The site on this Flavobacteriaceae DUF2188 domain-containing protein mixes positive charge with exposed nonpolar side chains. A binder has to cover the greasy surface while leaving the arginines around it paired or solvated. Every structure and binding outcome below comes from computational prediction, and none has been measured.

Target sequence: MSTDRRKILSARFRTAGASGRKLHVMSRKGHWVVFREGSEKIISEFDTKRNAILNGKKILSAEQANVLVVHKTDGTVEKLQTAE

Starting sequence of the 94-residue minibinder: DDALLDEIERTLVKITIAGNNEDTKKYSKAVRRIEKLAIKVLKIYKKKIKNAKSDKERAEYVDDFGFLYSQFTGFFKAIGDNKFVKVLKKLQLN

Predicted structure:
């Protein structure tokens, strides 16, 4: 793989990873966690997906993030939500 | 495998555009696509390493694998898909 190709791909990965300010709702060992994109720190943890989404929406409403990424149980992205 | 790398690049651009536009459907579709492409390309490079015709060729494929693995891992960590990061760990070179 050429050096030029690596530079282009690296830039594409970096840009895609940084697109929007994102907050995540994800399943973890029978619980649902809320965390900021790129952070290893968990903001909050809930027994239900619904409560994790509500907490995430509260954070969006406070303008501390612009997108909530909601994951399925299998870890794939289910939906993006904005502050309304 | 230039075609596969081209598709990876195009899919990352789609993720960027959809993320910036807050387009949930396009973002989710593109992320699922990049997951499939990650598995496919890493497995192809494992085969290239195994079937390399020389030590020099094998070293180049190992370096390419390491670059791609690092880029995919960093991307999925950045978007918070830590479950898929665990899937990628199963594809590491031992």
């Amino acid at each position: 793989m050429s050096t030029d190709r690596r530079k282009i791909l690296s830039a594409r990965f970096r840009t895609a990873g940084a697109s929007g300010r994102k907050l995540h709702v994800m399943s973890r060992k029978g619980h649902w966690v809320v965390f900021r994109e790129g952070s290893e720190k968990i903001i909050s943890e809930f027994d239900t997906k619904r409560n994790a989404i509500l907490n995430g929406k509260k954070i969006l409403s406070a303008e501390q993030a612009n997108v909530l990424v909601v994951h399925k149980t299998d870890g794939t992205v289910e939906k993006l939500q904005t502050a309304e | 495998d230039d075609a596969l790398l081209d598709e990876i690049e195009r899919t990352l651009v789609k993720i960027t555009i959809a993320g910036n536009n807050e387009d949930t459907k396009k973002y989710s579709k593109a992320v699922r696509r990049i997951e499939k492409l990650a598995i496919k390309v890493l497995k192809i490079y494992k085969k290239k390493i195994k079937n390399a015709k020389s030590d020099k060729e094998r070293a180049e494929y190992v370096d390419d694998f390491g670059f791609l693995y690092s880029q995919f891992t960093g991307f999925f960590k950045a978007i918070g898909d830590n479950k898929f990061v665990k899937v990628l760990k199963k594809l590491q070179l031992n």

The starting binder docks through helices 1 and 3. Its D2, D6, E9, D63 and D64 pair with target R5, R6 and R12, while its L5, L12, F67, L68, F72 and F75 cover a patch around target M1, L9 and F13. Each mutant is made from the baseline, the best design so far, and compared with it.

## Mutant 1: E9D/A78G

Predicted affinity increases with E9D/A78G, which becomes the baseline. In helix 1, the shorter D9 keeps the salt bridge to target R12 but no longer reaches target I8. In the loop after helix 3, A78 rested on target G17, whereas G78 hydrogen-bonds through its backbone to target R28. The binder shifts, bringing its E22 against target L80, Q81 and T82. Glycine's flexibility may permit this new seating, though neither swap is tested alone.

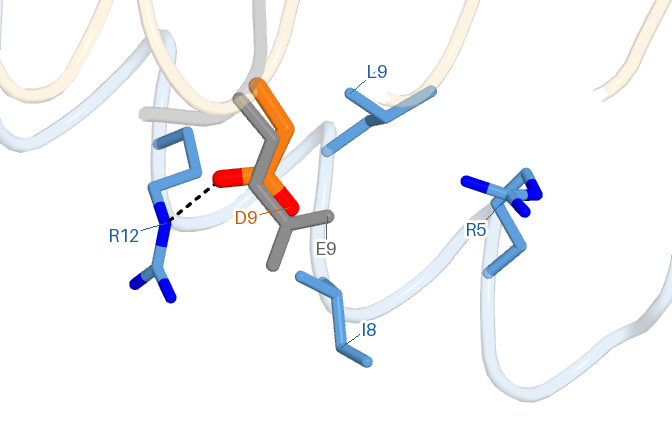
E9D, with the old side chain in gray, the new one in orange, and target R5, I8, L9 and R12 in blue. Dashes in these pictures mark polar contacts in a single prediction; only those that persist from model to model count as bonds in the text.

## Mutant 2: D23T

D23T is predicted to be deleterious, so the baseline stays. This loop position is marginal: aspartate grazes target L80, and threonine grazes target E63. The binder moves, gaining hydrogen bonds to target S19 and A65 but leaving target L80, Q81 and T82. The cost probably comes from that repositioning.

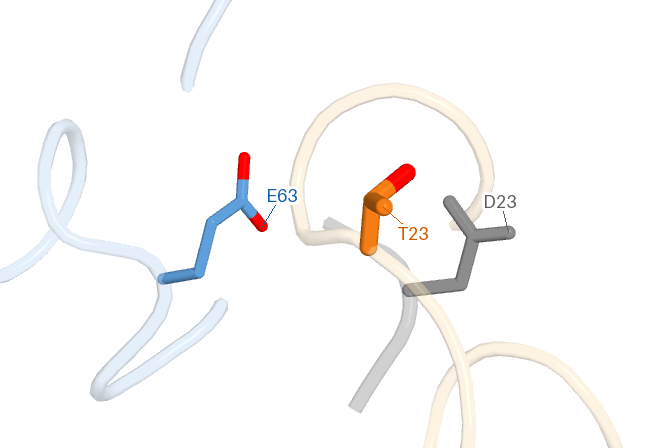
D23T beside target E63, with the old binder laid onto the new pose.

## Mutant 3: Q71H/G80A

The pair Q71H/G80A is predicted to be advantageous and is carried forward. In helix 3, Q71 lay against target F13, while H71 contacts both F13 and S10. A flat, polar imidazole plausibly suits a spot between an aromatic ring and a hydroxyl. Binder position 80 has no lasting target contact with either residue, but alanine could stiffen its loop, so the credit cannot be assigned.

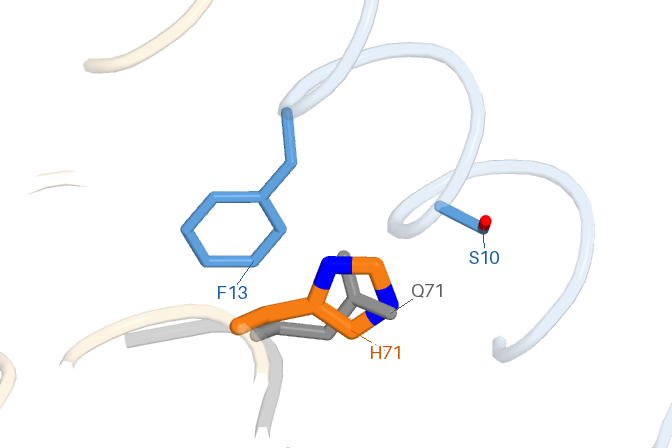
Q71H with target S10 and F13.

## Mutant 4: S28K

With S28K, predicted affinity decreases sharply, and the swap is dropped. S28, in helix 2, only brushes target V77, and lysine finds no stable partner. The pose changes, and binder E22 loses its hold on target L80, Q81 and T82. A long, charged side chain may be hard to accommodate where this helix approaches the target.

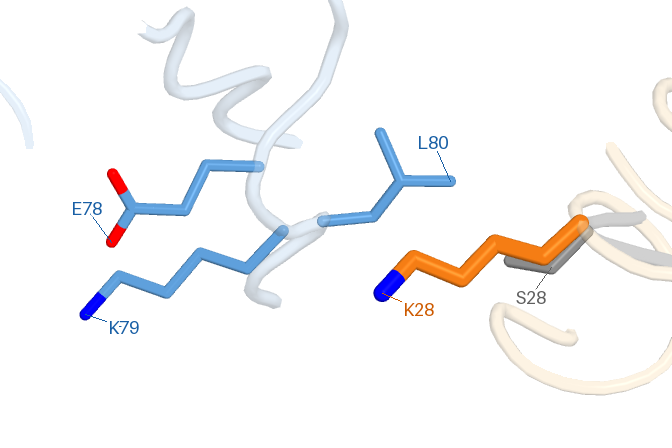
S28K near target E78, K79 and L80, with the old binder superposed on the new pose.

## Mutant 5: T16V/G78A

T16V/G78A is predicted to be severely damaging and is not kept. Valine preserves the packing of binder T16 on target T15 but lacks the hydroxyl that bonds to the backbone of target A16. Restoring A78 trades the hydrogen bond to target R28 for the original contact with G17. The binder shifts and its E22 disengages. This fits a role for G78 in setting the pose, although either swap could be responsible.

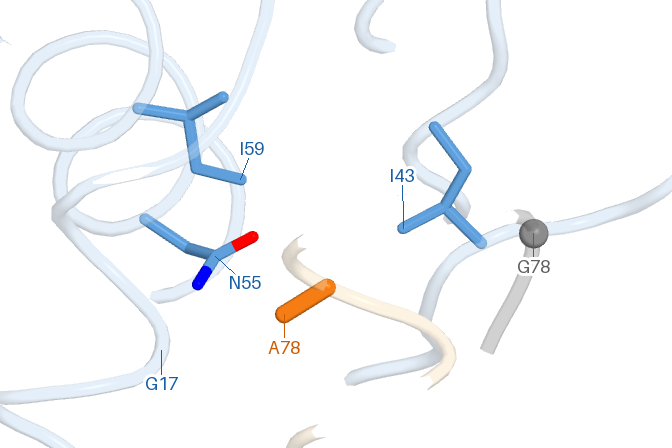
G78A with target G17, I43, N55 and I59, the old binder overlaid on the new pose.

## Mutant 6: N82F

Predicted affinity decreases with N82F, leaving the baseline in place. N82, in helix 4, has no steady partner in this baseline, and phenylalanine reaches target M26. The binder moves, separating its T24 from target V77 and its Y27 from target K22 and V69. The new ring-to-methionine contact is chemically reasonable, and the contacts alone do not settle why the mutant fares worse.

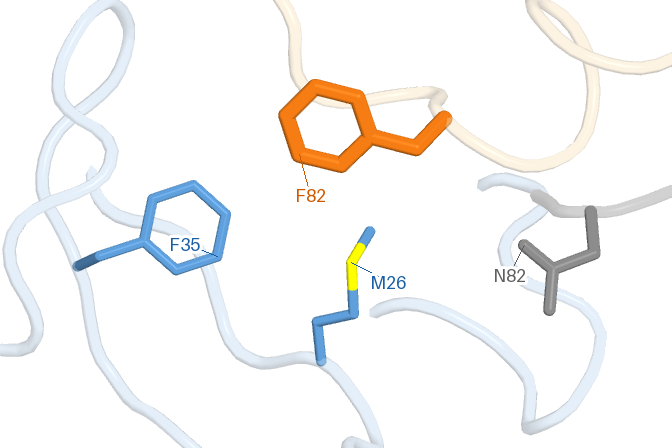
N82F with target M26 and F35, the old binder laid onto the new pose.

## Mutant 7: L68K

L68K is predicted to be strongly deleterious and is discarded. Leucine in helix 3 packs against target M1, whereas lysine only skims M1 and L9. Helix 1 also loses packing on target R5, R12 and A16. The likely problem is a positive charge replacing nonpolar cover on an already arginine-rich surface.

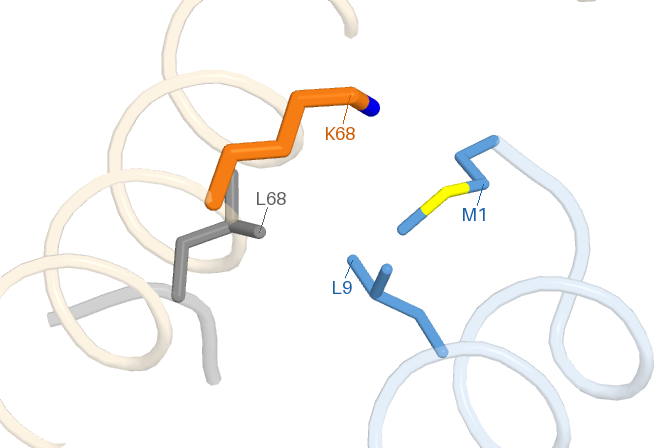
L68K with target M1 and L9.

## Mutant 8: K77S

For K77S, predicted affinity decreases steeply, so lysine stays. From the loop after helix 3, K77 lies against target G38 and E40 and forms a salt bridge with E40. Serine reaches neither, and the binder shifts away from target L80, Q81 and T82. Lysine's length and charge probably help position this loop at an acidic spot on the target.

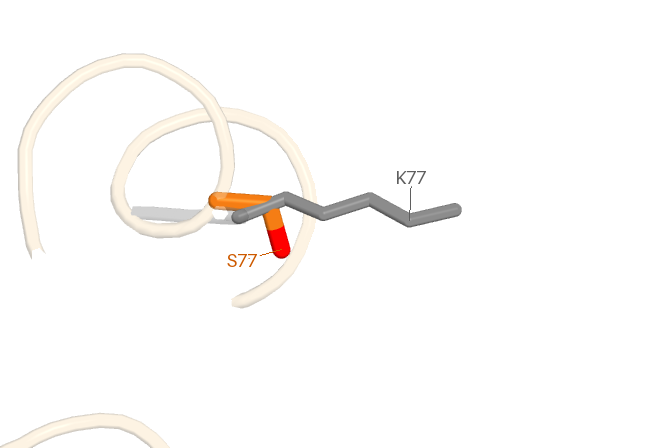
K77S, with the old binder laid onto the new pose and no target residue close enough to draw.

## Mutant 9: E22R/D63Q

E22R/D63Q is predicted to be highly damaging, and neither swap is retained. Binder E22 packed on target L80 and Q81 and hydrogen-bonded to T82, but arginine makes no lasting contact. In helix 3, Q63 leans on target R6, which D63 only grazed. The pose shifts, and binder T24, Y27 and K77 lose packing. Both swaps make the binder more positive, which may be unfavorable against this basic target.

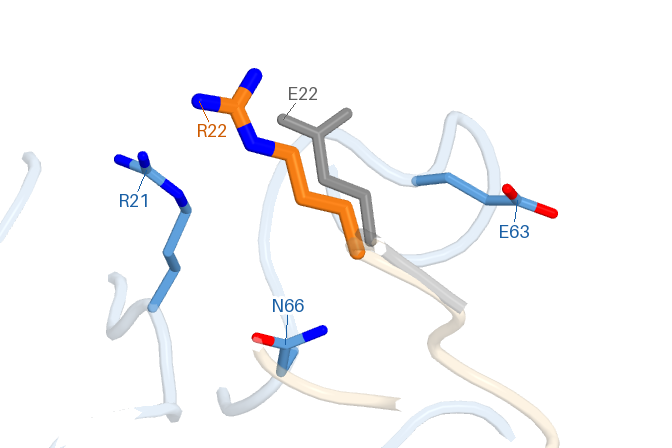
E22R near target R21, E63 and N66, with the old binder superposed on the new pose.

## Mutant 10: L12Q/Y27E

Predicted affinity decreases greatly with L12Q/Y27E, which is set aside. In the baseline, L12 of helix 1 covers target R12 and F13, while Y27 of helix 2 lies across target V69, V77 and L80 and hydrogen-bonds to K22. The mutant has no reliable docked structure, so its contacts cannot be read. Putting polar groups against two nonpolar patches is a plausible cause, with each swap's share unknown.

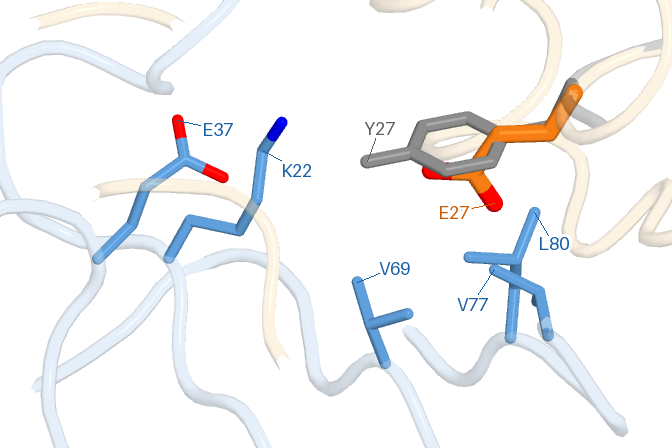
Y27E with target K22, E37, V69, V77 and L80, the mutant laid onto the earlier design's pose.

## Mutant 11: D9P

D9P is predicted to be very deleterious, and the baseline holds. Proline packs on target I8, L9 and R12 but cannot keep aspartate's salt bridge to R12. It also lacks the backbone NH needed within a helix. Further along helix 1, I15 and T16 lose their contacts with target T15 and A16, suggesting distortion on top of the lost charge.

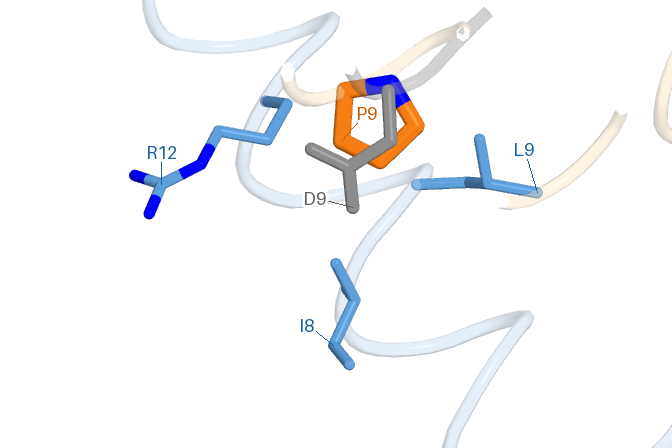
D9P with target I8, L9 and R12.

## Mutant 12: E22G

E22G is predicted to be beneficial and becomes the baseline. Glycine gives up the glutamate's packing and hydrogen bonds, only brushing target L80 and T82. Binder T24 now bonds to the backbone of target L80, H71 bonds to target S10, and F75 reaches target G17, while T24 and Y27 shed some earlier contacts. A small, flexible residue may let the loop settle better. The loss of E22 contacts in earlier mutants was therefore probably a symptom of a displaced binder.

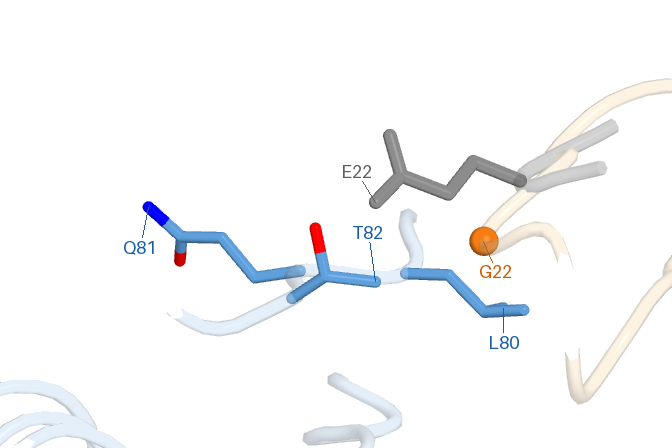
E22G with target L80, Q81 and T82.

## Mutant 13: G22Y/K77I

With G22Y/K77I, predicted affinity decreases markedly, and the pair is rejected. Tyrosine adds packing on target V67, Q81 and T82 and a hydrogen bond to the backbone of N66. Isoleucine loses the lysine's salt bridge to target E40. The binder shifts, pulling its G78 off target R28 and its I79 off target H24 and F35. The result echoes K77S, though tyrosine's bulk could also contribute.

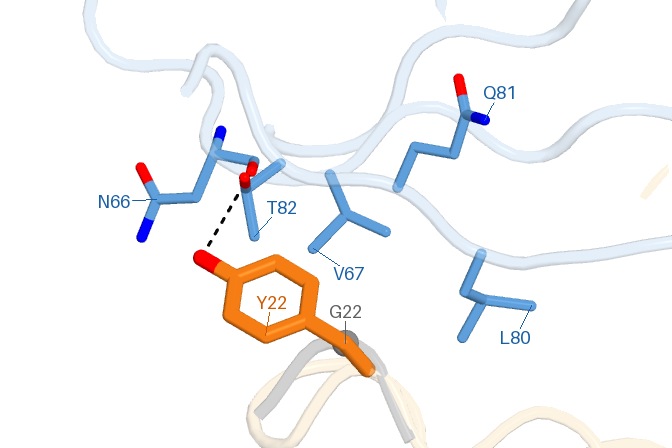
G22Y with target N66, V67, L80, Q81 and T82.

## Mutant 14: D55K/N82F

D55K/N82F is predicted to be neutral, so the baseline is unchanged. Position 55, in helix 3, stays clear of the target. In this baseline N82 hydrogen-bonds to target D74, and phenylalanine exchanges that for packing on target M26. Binder G78 gains a backbone bond to target G38, while the K77 salt bridge and T16 hydrogen bond disappear, so neither seems indispensable alone. The milder result than in mutant 6 could reflect D55K or the new baseline.

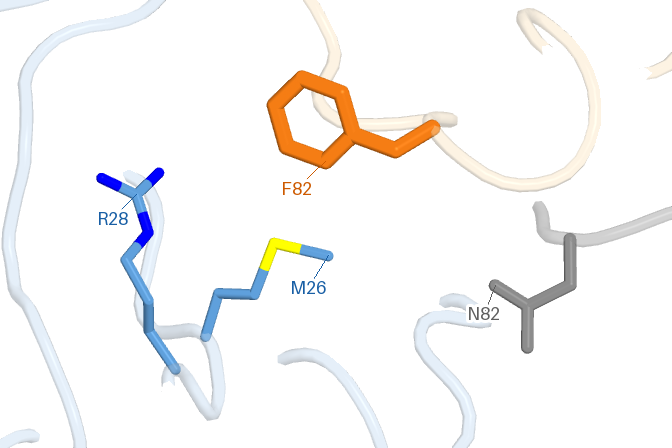
N82F with target M26 and R28, the old binder overlaid on the new pose.

## Mutant 15: K47R

K47R is predicted to be tolerated, with no clear gain, and is not adopted. Neither side chain at this helix 2 position holds a target contact. Keeping the same charge away from the interface would be expected to change little.

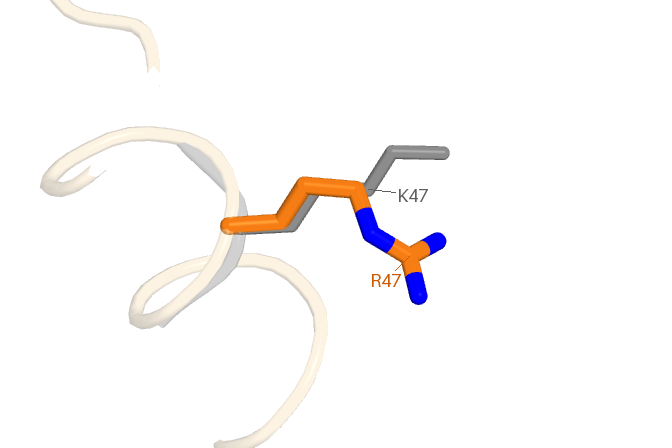
K47R, with no target residue near enough to be drawn.

## Mutant 16: D63W/F75R

Predicted affinity decreases for D63W/F75R, and the baseline remains. W63 packs on target R6 in place of the backbone hydrogen bond made by D63. Binder F75 covered target F13, A16 and G17, whereas R75 forms a salt bridge with target E37 and a backbone bond with G38. Binder H71 loses target S10, and K77 loses its salt bridge. The new polar contacts may not repay uncovering the nonpolar patch, but W63 could share the blame.

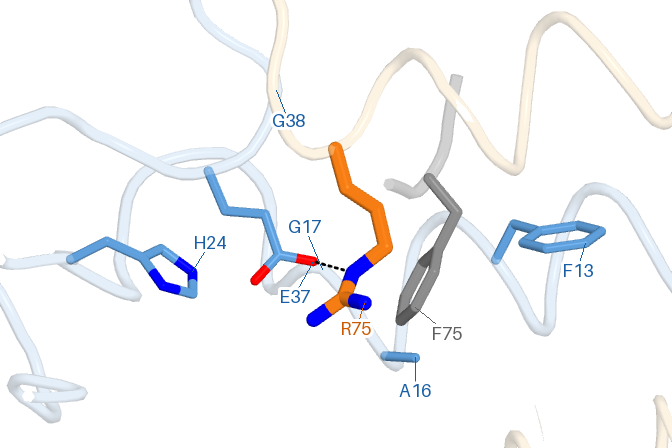
F75R with target F13, A16, G17, H24, E37 and G38.

## Mutant 17: L12A/A18L

L12A/A18L is predicted to be heavily damaging and is not carried forward. A12 still touches target R12 and F13, though with far less surface than leucine, and position 18 only grazes target L80 before and after. Along helix 1, L5, D9 and T16 lose packing. Underfilling at position 12 or crowding at 18 could each unsettle the helix.

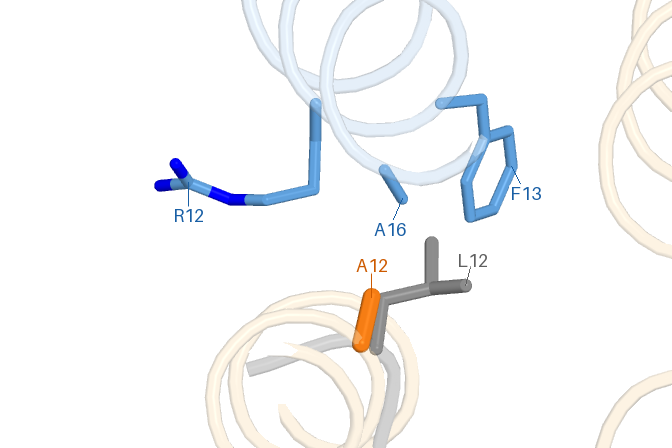
L12A with target R12, F13 and A16.

## What the predictions favor

The best design is mutant 12, which carries E9D/E22G/Q71H/A78G/G80A. Its predicted affinity is far higher than that of the start, and its interface is modelled with confidence.

Final sequence: DDALLDEIDRTLVKITIAGNNGDTKKYSKAVRRIEKLAIKVLKIYKKKIKNAKSDKERAEYVDDFGFLYSHFTGFFKGIADNKFVKVLKKLQLN

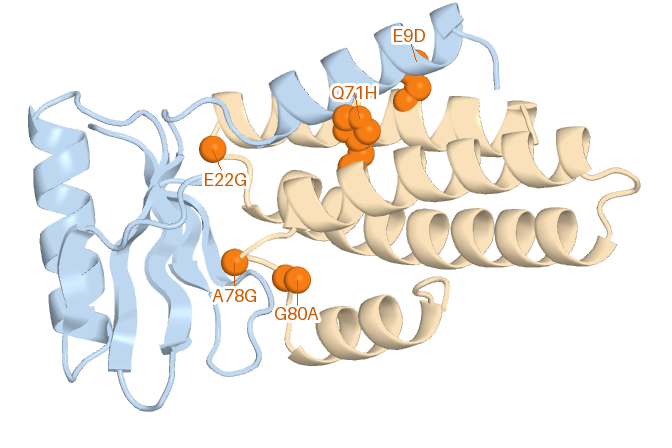
The final complex, with the target in pale blue, the binder in pale orange, and side chains that differ from the start as orange spheres.

On the target's helical face, the predictions favor nonpolar cover bordered by acids. Binder L5, L12, F67, L68, F72 and F75 cover the patch around target M1, L9 and F13, while binder D2, D6, D9 and D64 pair with target R5, R6 and R12. At the patch's edges, binder H71 and T16 supply hydrogen bonds to target S10 and A16. Only positions 9 and 68 in this group were tested by single swaps, so the other preferences are less certain.

Toward the target's sheet, the predictions favor small residues in the binder's loops, with glycine at 22 and probably 78, and a long basic side chain at 77 facing target E40. Binder Y27 and S28 lie against target V77, and binder I79 packs on target H24 and F35.

The swaps to avoid put charge on the nonpolar patches, proline in helix 1, lysine at 28 or threonine at 23, or remove the lysine at 77. Large rings at 22, 63 and 82 add contacts, yet no mutant carrying one has higher predicted affinity. A new contact is best judged by whether the binder stays seated on both the helical face and the sheet.